The surface we are concerned with was formed mainly by two helical stretches of 5-carboxymethyl-2-hydroxymuconate isomerase from Pseudoalteromonas. It was largely polar, with acidic side chains, glutamines, serines and histidines around a few less polar residues.

The target sequence: MPHIIIELSDNLAPQAQFIVERIQQSAVSCGLFDSSSVKTRALIYQHFVLGNHSDSFIHVQAKILSGRTERQKQDLSDCLIDCLQHHWPNEGCLSVEIIDMDKQSYRKHQK

The starting design, a 64-residue minibinder: QQQEREHQRTREEFKNLSDAELNRRYDRAFQIALAAMRRGDQATNQKYAYVQYYALREARRRRQ

Predicted complex (target, then binder):
């Protein structure tokens, strides 16, 4: 049930599938989810400005069902940002945020 | 219990690796886990997922 949305500057578009796969596996490695429940995708932004004047960015929104502890959320965000820093150590704008989804209203169907 | 002890042993082993060795262990575990994920081999994916996790956690500890 985690939905991981990666926002990328368009100069990283050639790497988009690679980024998606790295983040998917990183989220699985954290041990908080059944691996079949993690869904990762990317959005490409052609128009952006970054305050630190970096020419590229990777931002990860990890949307998870509510009810995880702060420690679990921090562990997940550390896992994801460490993955980004490992694979893109020279990128000047990397970020992760954890977003609670309302557990009571969430619905899915998965064969 | 056996899995938890194996995880602890891996954490201690990784503390003793050079940075280069740690990176190689991470990269290898990642490739194995990714290939297993693509073919639906959950057991192999899980086995190597914890290796990835502990390698990155040790790298973070070294940066602090």

Every structure and outcome here came from a model's prediction, and none from an experiment.

At the start, the binder's second helix laid Phe30 against the target's Arg22 and Gln25, and Tyr26 against His86. From its third helix, Tyr53 and Leu56 covered the target's Cys79 and Cys83, while Arg57, Arg60 and Arg63 faced the acidic run of Asp75, Asp78 and Asp82. Each step mutated the running best and was compared with it.

## Step 1

We begin with N23D/A33D/L56M/R60A, whose predicted effect was strongly negative. The model could not place this binder reliably. The mutations added acids where Asn23 and Ala33 had met the target's His86 and Gln25, altered the leucine over Cys83, and removed the arginine paired with Asp78 and Asp82. A more negative binder may have suited this acidic surface poorly, but no single mutation could be blamed.

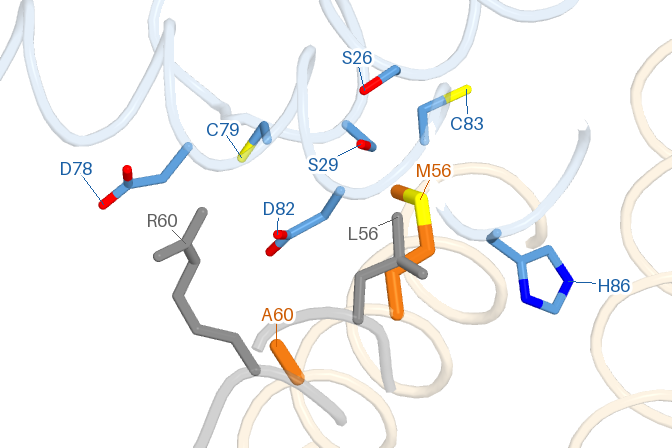
L56M and R60A near the target's Asp78, Asp82 and Cys83, with old side chains gray, new ones orange and target residues blue. Only one of the repeated predictions is pictured each time, with dashes for its possible hydrogen bonds; the text follows the consensus of the predictions, so the two can differ.

## Step 2

For N23D/Y26F/A33G/L56V, the predicted effect was negative, again without a dependable pose. Phenylalanine lacks the hydroxyl with which the binder's Tyr26 could hydrogen-bond to the target's His87. Valine has less reach than leucine toward Asp82 and Cys83, and glycine tends to loosen a helix. Any of these might have contributed.

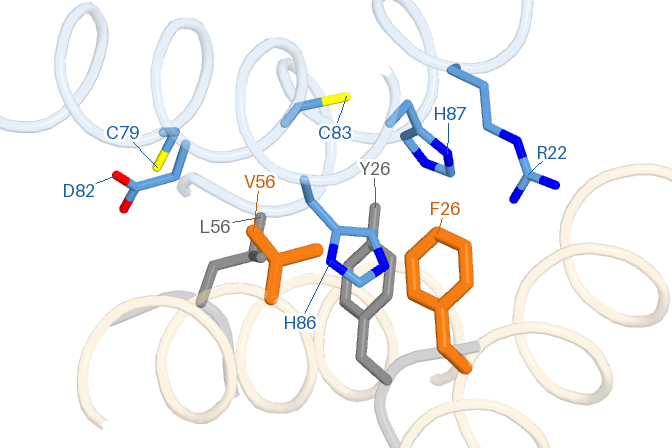
L56V and Y26F beside the target's Asp82, Cys83, His86 and His87.

## Step 3

Q52M/Y53S came out about neutral in the prediction, and the starting design stayed. The binder's Met52 still lay against the target's Gln25, without the old hydrogen bond. Ser53 only grazed Ser29, where tyrosine had also reached Cys30, Asp75 and Cys79. New packing elsewhere, of the binder's Phe30 on Glu21 and Ala49 on Val28, may have offset the losses.

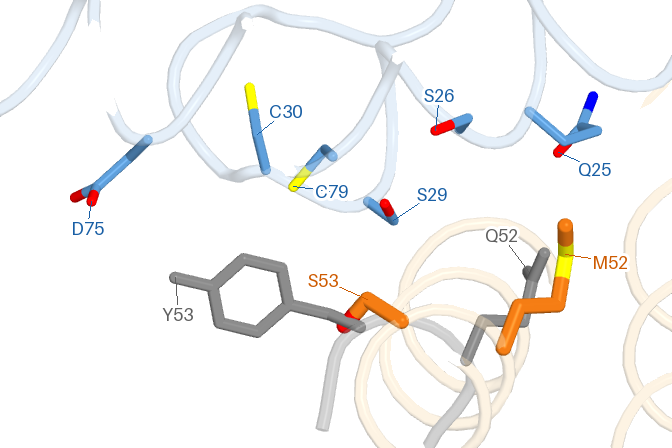
Y53S and Q52M with the target's Gln25, Ser29, Cys30, Asp75 and Cys79.

## Step 4

Next came D27E/L34Y, and the predicted effect was strongly positive. The binder's Asp27 had hydrogen-bonded to the target's His86; glutamate, one carbon longer, instead formed a salt bridge with Arg22. Tyr34 kept the leucine's contact with Glu21 and extended it to Gln25. Better reach and broader packing plausibly outweighed the losses, which included the salt bridge from the binder's Arg38 to Glu21. Both mutations entered the running best.

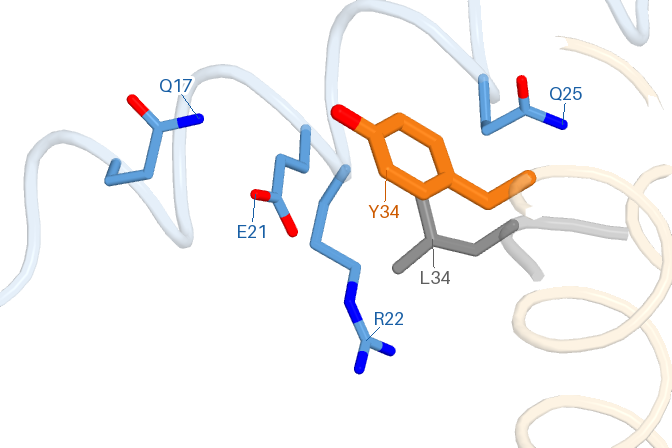
L34Y near the target's Glu21, Arg22 and Gln25.

## Step 5

With E27L/A59T, the predicted effect was strongly negative, and no trustworthy pose emerged. Leucine at binder position 27 offered no charge to the target's Arg22. At position 59, where alanine had just brushed His86, threonine introduced a branched side chain less comfortable in a helix.

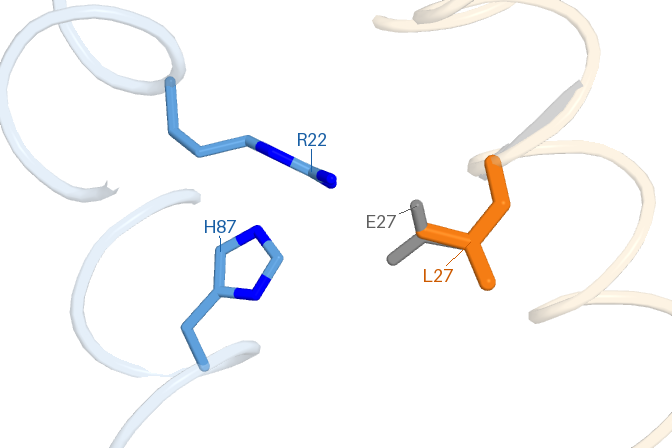
E27L, laid onto the earlier design's pose, with the target's Arg22 and His87.

## Step 6

Y26H/L56Q also had a strongly negative predicted effect and left the binder's placement uncertain. Its Tyr26 had rested on the target's His86 and His87, and its Leu56 on Cys83 and His86. Both replacements were more polar, so I would infer that this patch favored hydrophobic cover.

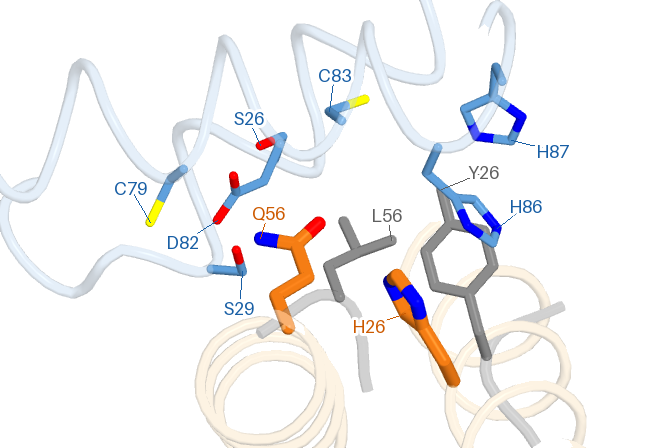
L56Q and Y26H around the target's Cys83, His86 and His87.

## Step 7

The prediction for F30D/R60H was strongly negative. The binder's Phe30 had spanned the target's Glu21, Arg22 and Gln25. Aspartate touched only Arg22, forming a salt bridge while the one from the binder's Glu27 disappeared. His60 hydrogen-bonded to the target's Asp82, but the arginine's charge pairing with Asp78 and Asp82 was gone. The new polar contacts apparently could not replace a broad ring and a long positive side chain.

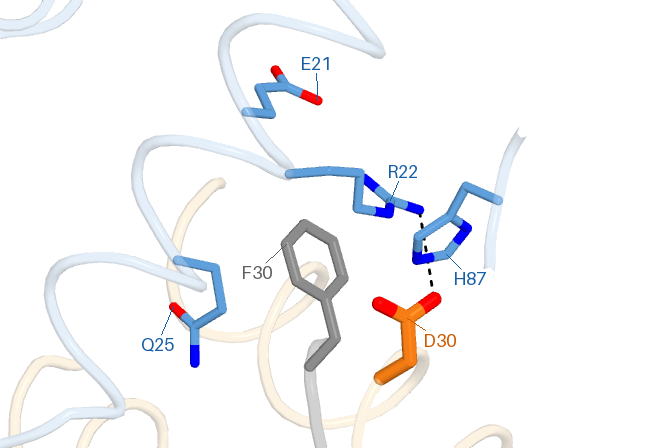
F30D facing the target's Glu21, Arg22 and Gln25.

## Step 8

M37I/Y53T gave a strongly negative predicted effect. Binder position 37 had little contact before or after. Thr53 hydrogen-bonded to the target's Ser29 but gave up the tyrosine's packing on Cys30 and Cys79, and the binder's Tyr34 came off Gln25. Since serine at 53 had been tolerated in step 3, losing the ring was an incomplete explanation. Both new residues branch close to the backbone, which may have strained the helices.

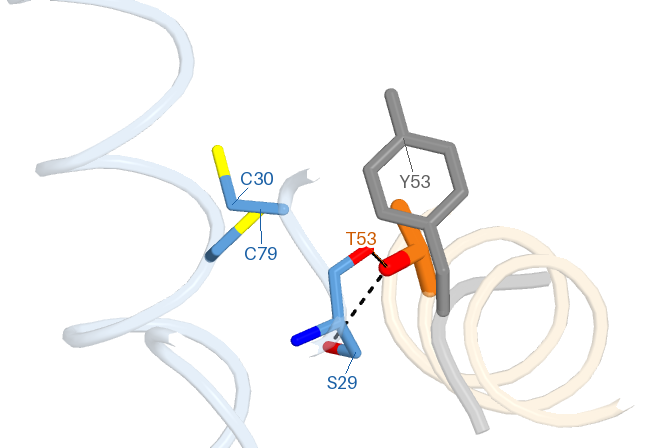
Y53T beside the target's Ser29, Cys30 and Cys79.

## Step 9

Now take Q31E/Y34A, for which the predicted effect was negative. Neither new residue held a steady contact. The binder's Gln31 had only skimmed the target's Arg22, whereas Tyr34 had covered Glu21 and Gln25, so removing the ring was the likelier cost.

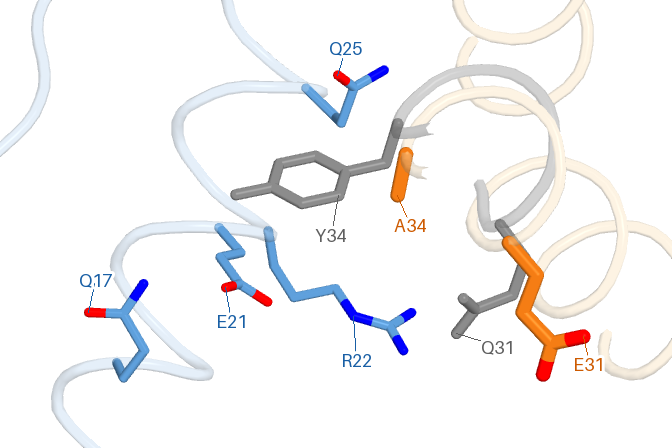
Y34A and Q31E near the target's Glu21, Arg22 and Gln25.

## Step 10

F30L/Y53L was strongly negative in its predicted effect, with no reliable pose. The binder's rings had covered the target's Glu21, Arg22 and Gln25 on one side, and Ser29, Cys30 and Cys79 on the other. Leucine preserved hydrophobic character but not the flat shape, suggesting that hydrophobicity alone fell short at one or both positions.

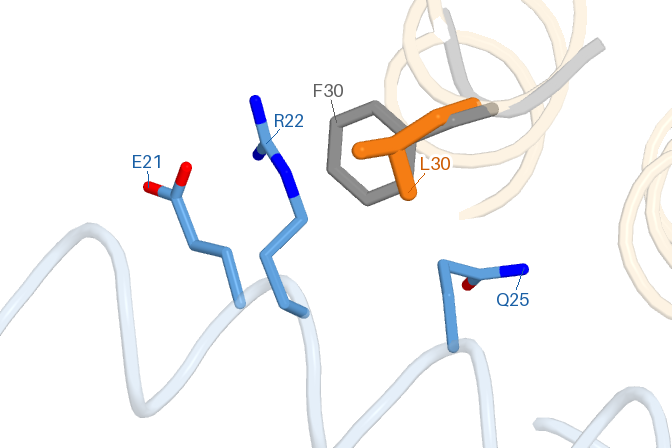
F30L with the target's Glu21, Arg22 and Gln25.

## Step 11

For N23Y/E27H/R57N/R60N, the model returned a strongly negative effect and could not settle on a pose. The binder lost the charges that had paired Glu27 with the target's Arg22, and Arg60 with Asp78 and Asp82. These seemed the likelier causes, though Asn23 had also hydrogen-bonded to the target's His86. The binder's Arg57 had by then been only marginally in contact.

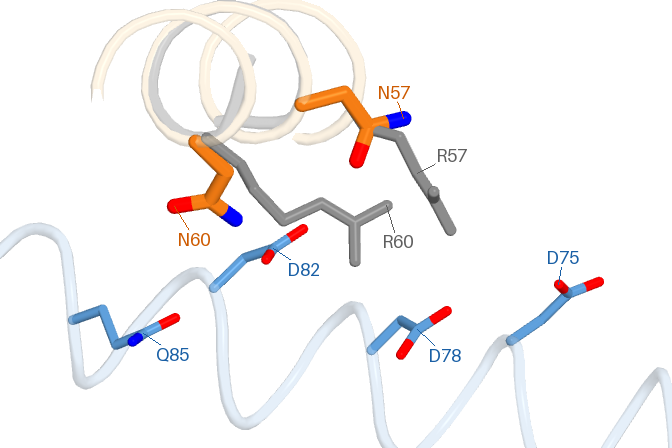
R60N and R57N, laid onto the earlier design's pose, near the target's Asp75, Asp78 and Asp82.

## Step 12

The predicted effect of N23T/Q42A was negative. The binder's Thr23 merely brushed the target's His86, where asparagine had made a hydrogen bond, and Ala42 lost a faint contact with Ser35 and Ser36. These small changes did not clearly explain the result.

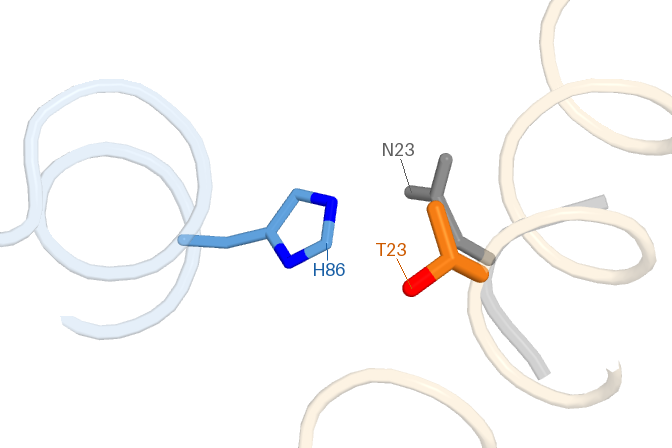
N23T next to the target's His86.

## Step 13

E27D/M37Q produced a strongly negative predicted effect. Aspartate kept the charge at binder position 27, yet made no steady contact, apparently too short for the target's Arg22. New hydrogen bonds from the binder's Gln37 to Gln25, and from Tyr34 to Glu21, did not compensate. Side-chain length seemed to matter as well as charge.

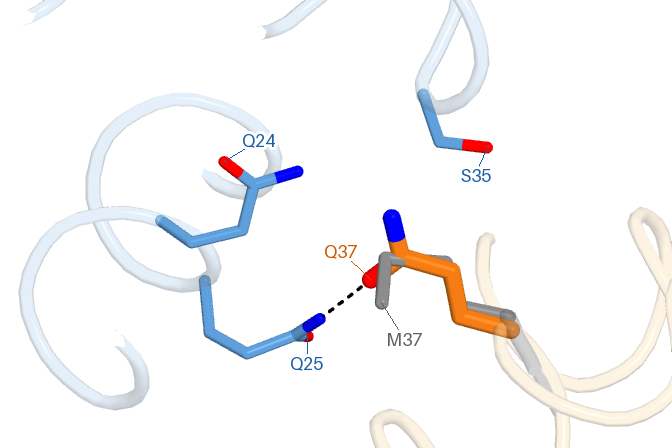
M37Q among the target's Gln24, Gln25 and Ser35.

## Step 14

With E27A/R63K, the prediction was strongly negative and the pose unresolved. Lysine retained the positive charge with which the binder's Arg63 had met the target's Asp82, though not the flat end group that may have suited Gln85. Alanine could not pair with Arg22 at all, making it the stronger suspect.

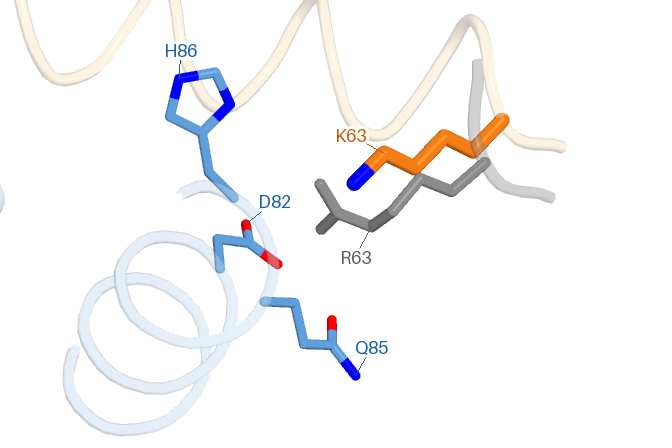
R63K near the target's Asp82, Gln85 and His86.

## Step 15

E27K/A49P/R57N/R63P had a strongly negative predicted effect, and the model found no convincing placement. Lysine reversed the charge facing the target's Arg22. Prolines, which disrupt helices, replaced the binder's Ala49 against Ser29 and its Arg63 against Asp82. Both the contacts and the third helix itself may have suffered.

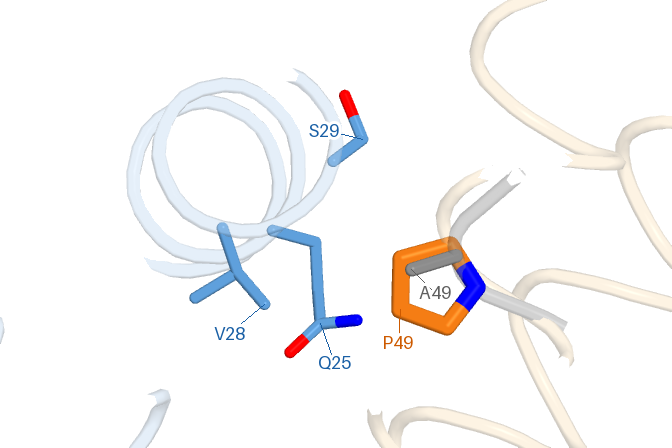
A49P, laid onto the earlier design's pose, with the target's Gln25, Val28 and Ser29.

## Step 16

For N23D/M37K/N45E/Y50R, the predicted effect was positive. The binder's Asp23 kept the hydrogen bond to the target's His86. Lys37 settled against Gln24, and Glu45 hydrogen-bonded to Gln25 and Ser35, where their predecessors had made only glancing contact. Arg50 just reached Ser29. Elsewhere, the binder's Gln52 regained its hydrogen bond to Gln25, and Ala49 met Val28.

Long polar side chains seemed to suit this polar rim, though the credit could not be divided. N23D had also appeared in steps 1 and 2, so it was not prohibitive in itself. All four mutations joined the running best.

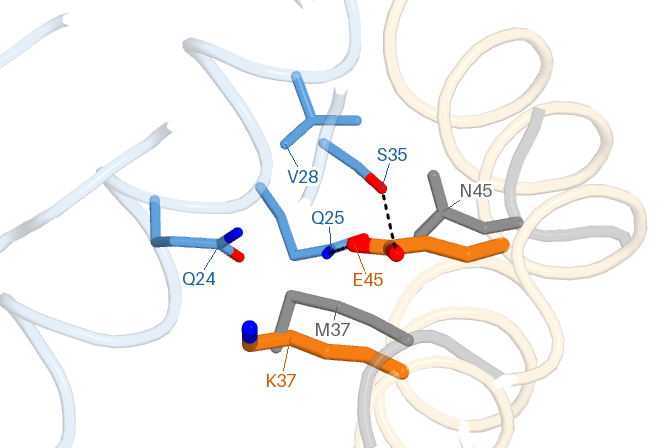
N45E and M37K with the target's Gln24, Gln25, Val28 and Ser35.

## Step 17

D23P/A59E brought a positive predicted effect, and both mutations were kept. The binder's Pro23 gave up the hydrogen bond to the target's His86. Glu59, however, both hydrogen-bonded to that histidine and lay against it, where alanine had hardly reached, and the binder's Leu56 gained contact with Asp82. His86 may simply have been better served from the third helix. The contacts did not show whether proline itself helped.

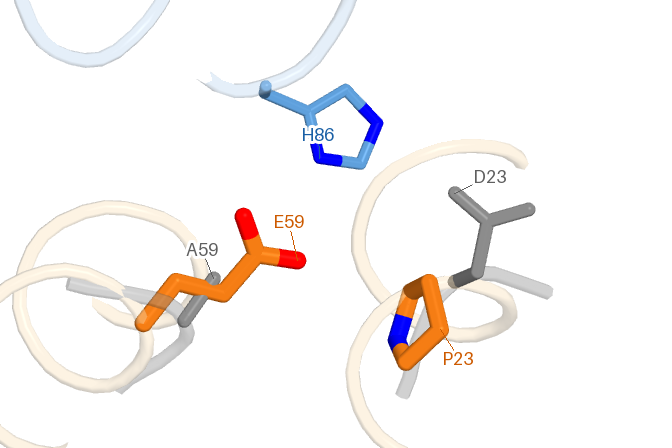
A59E and D23P around the target's His86.

## What the target favored

The design from step 17 was the best overall, predicted to be far better than the start, with a confidently modelled interface. It carried N23P/D27E/L34Y/M37K/N45E/Y50R/A59E.

The final sequence: QQQEREHQRTREEFKNLSDAELPRRYERAFQIAYAAKRRGDQATEQKYARVQYYALREERRRRQ

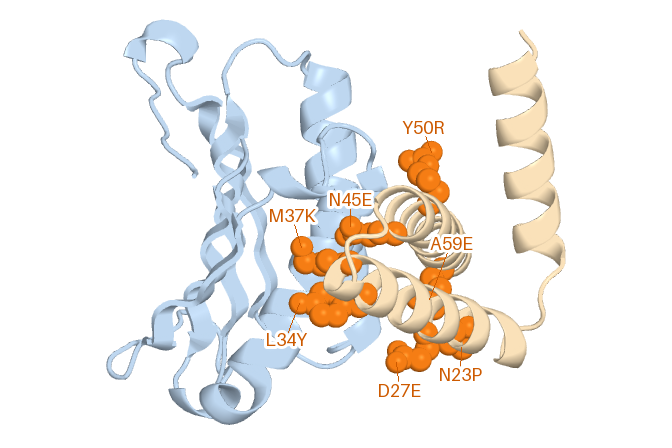
The whole final complex, with the target pale blue, the binder pale orange and side chains that differ from the start as orange spheres.

So what should we take away? Mutations always came in groups, so each preference is an inference. Along the binder's second helix, the predictions favored glutamate at 27, long enough to reach the target's Arg22, and aromatic rings at 30 and 34 over Glu21 and Gln25. Around the target's Cys83, His86 and His87, they favored Tyr26 and Leu56, with Glu59 as a hydrogen-bond partner for His86.

Opposite the target's Asp78 and Asp82, they favored keeping the binder's Arg60 and Arg63. The rim at Gln24, Gln25 and Ser35 suited long polar residues such as Lys37 and Glu45, and Arg50 ended up hydrogen-bonded to the backbone of Ser29. The binder's small Ala49 fitted against Val28 and Ser29, while the evidence for Tyr53 was mixed.

The predictions argued against shortening, neutralizing or reversing the charge at binder position 27, shrinking the rings at 30 and 34, making 56 polar, removing the positive charge at 60, or putting prolines into the third helix. Above all, they favored keeping broad packing and well-placed salt bridges over trading them for isolated hydrogen bonds.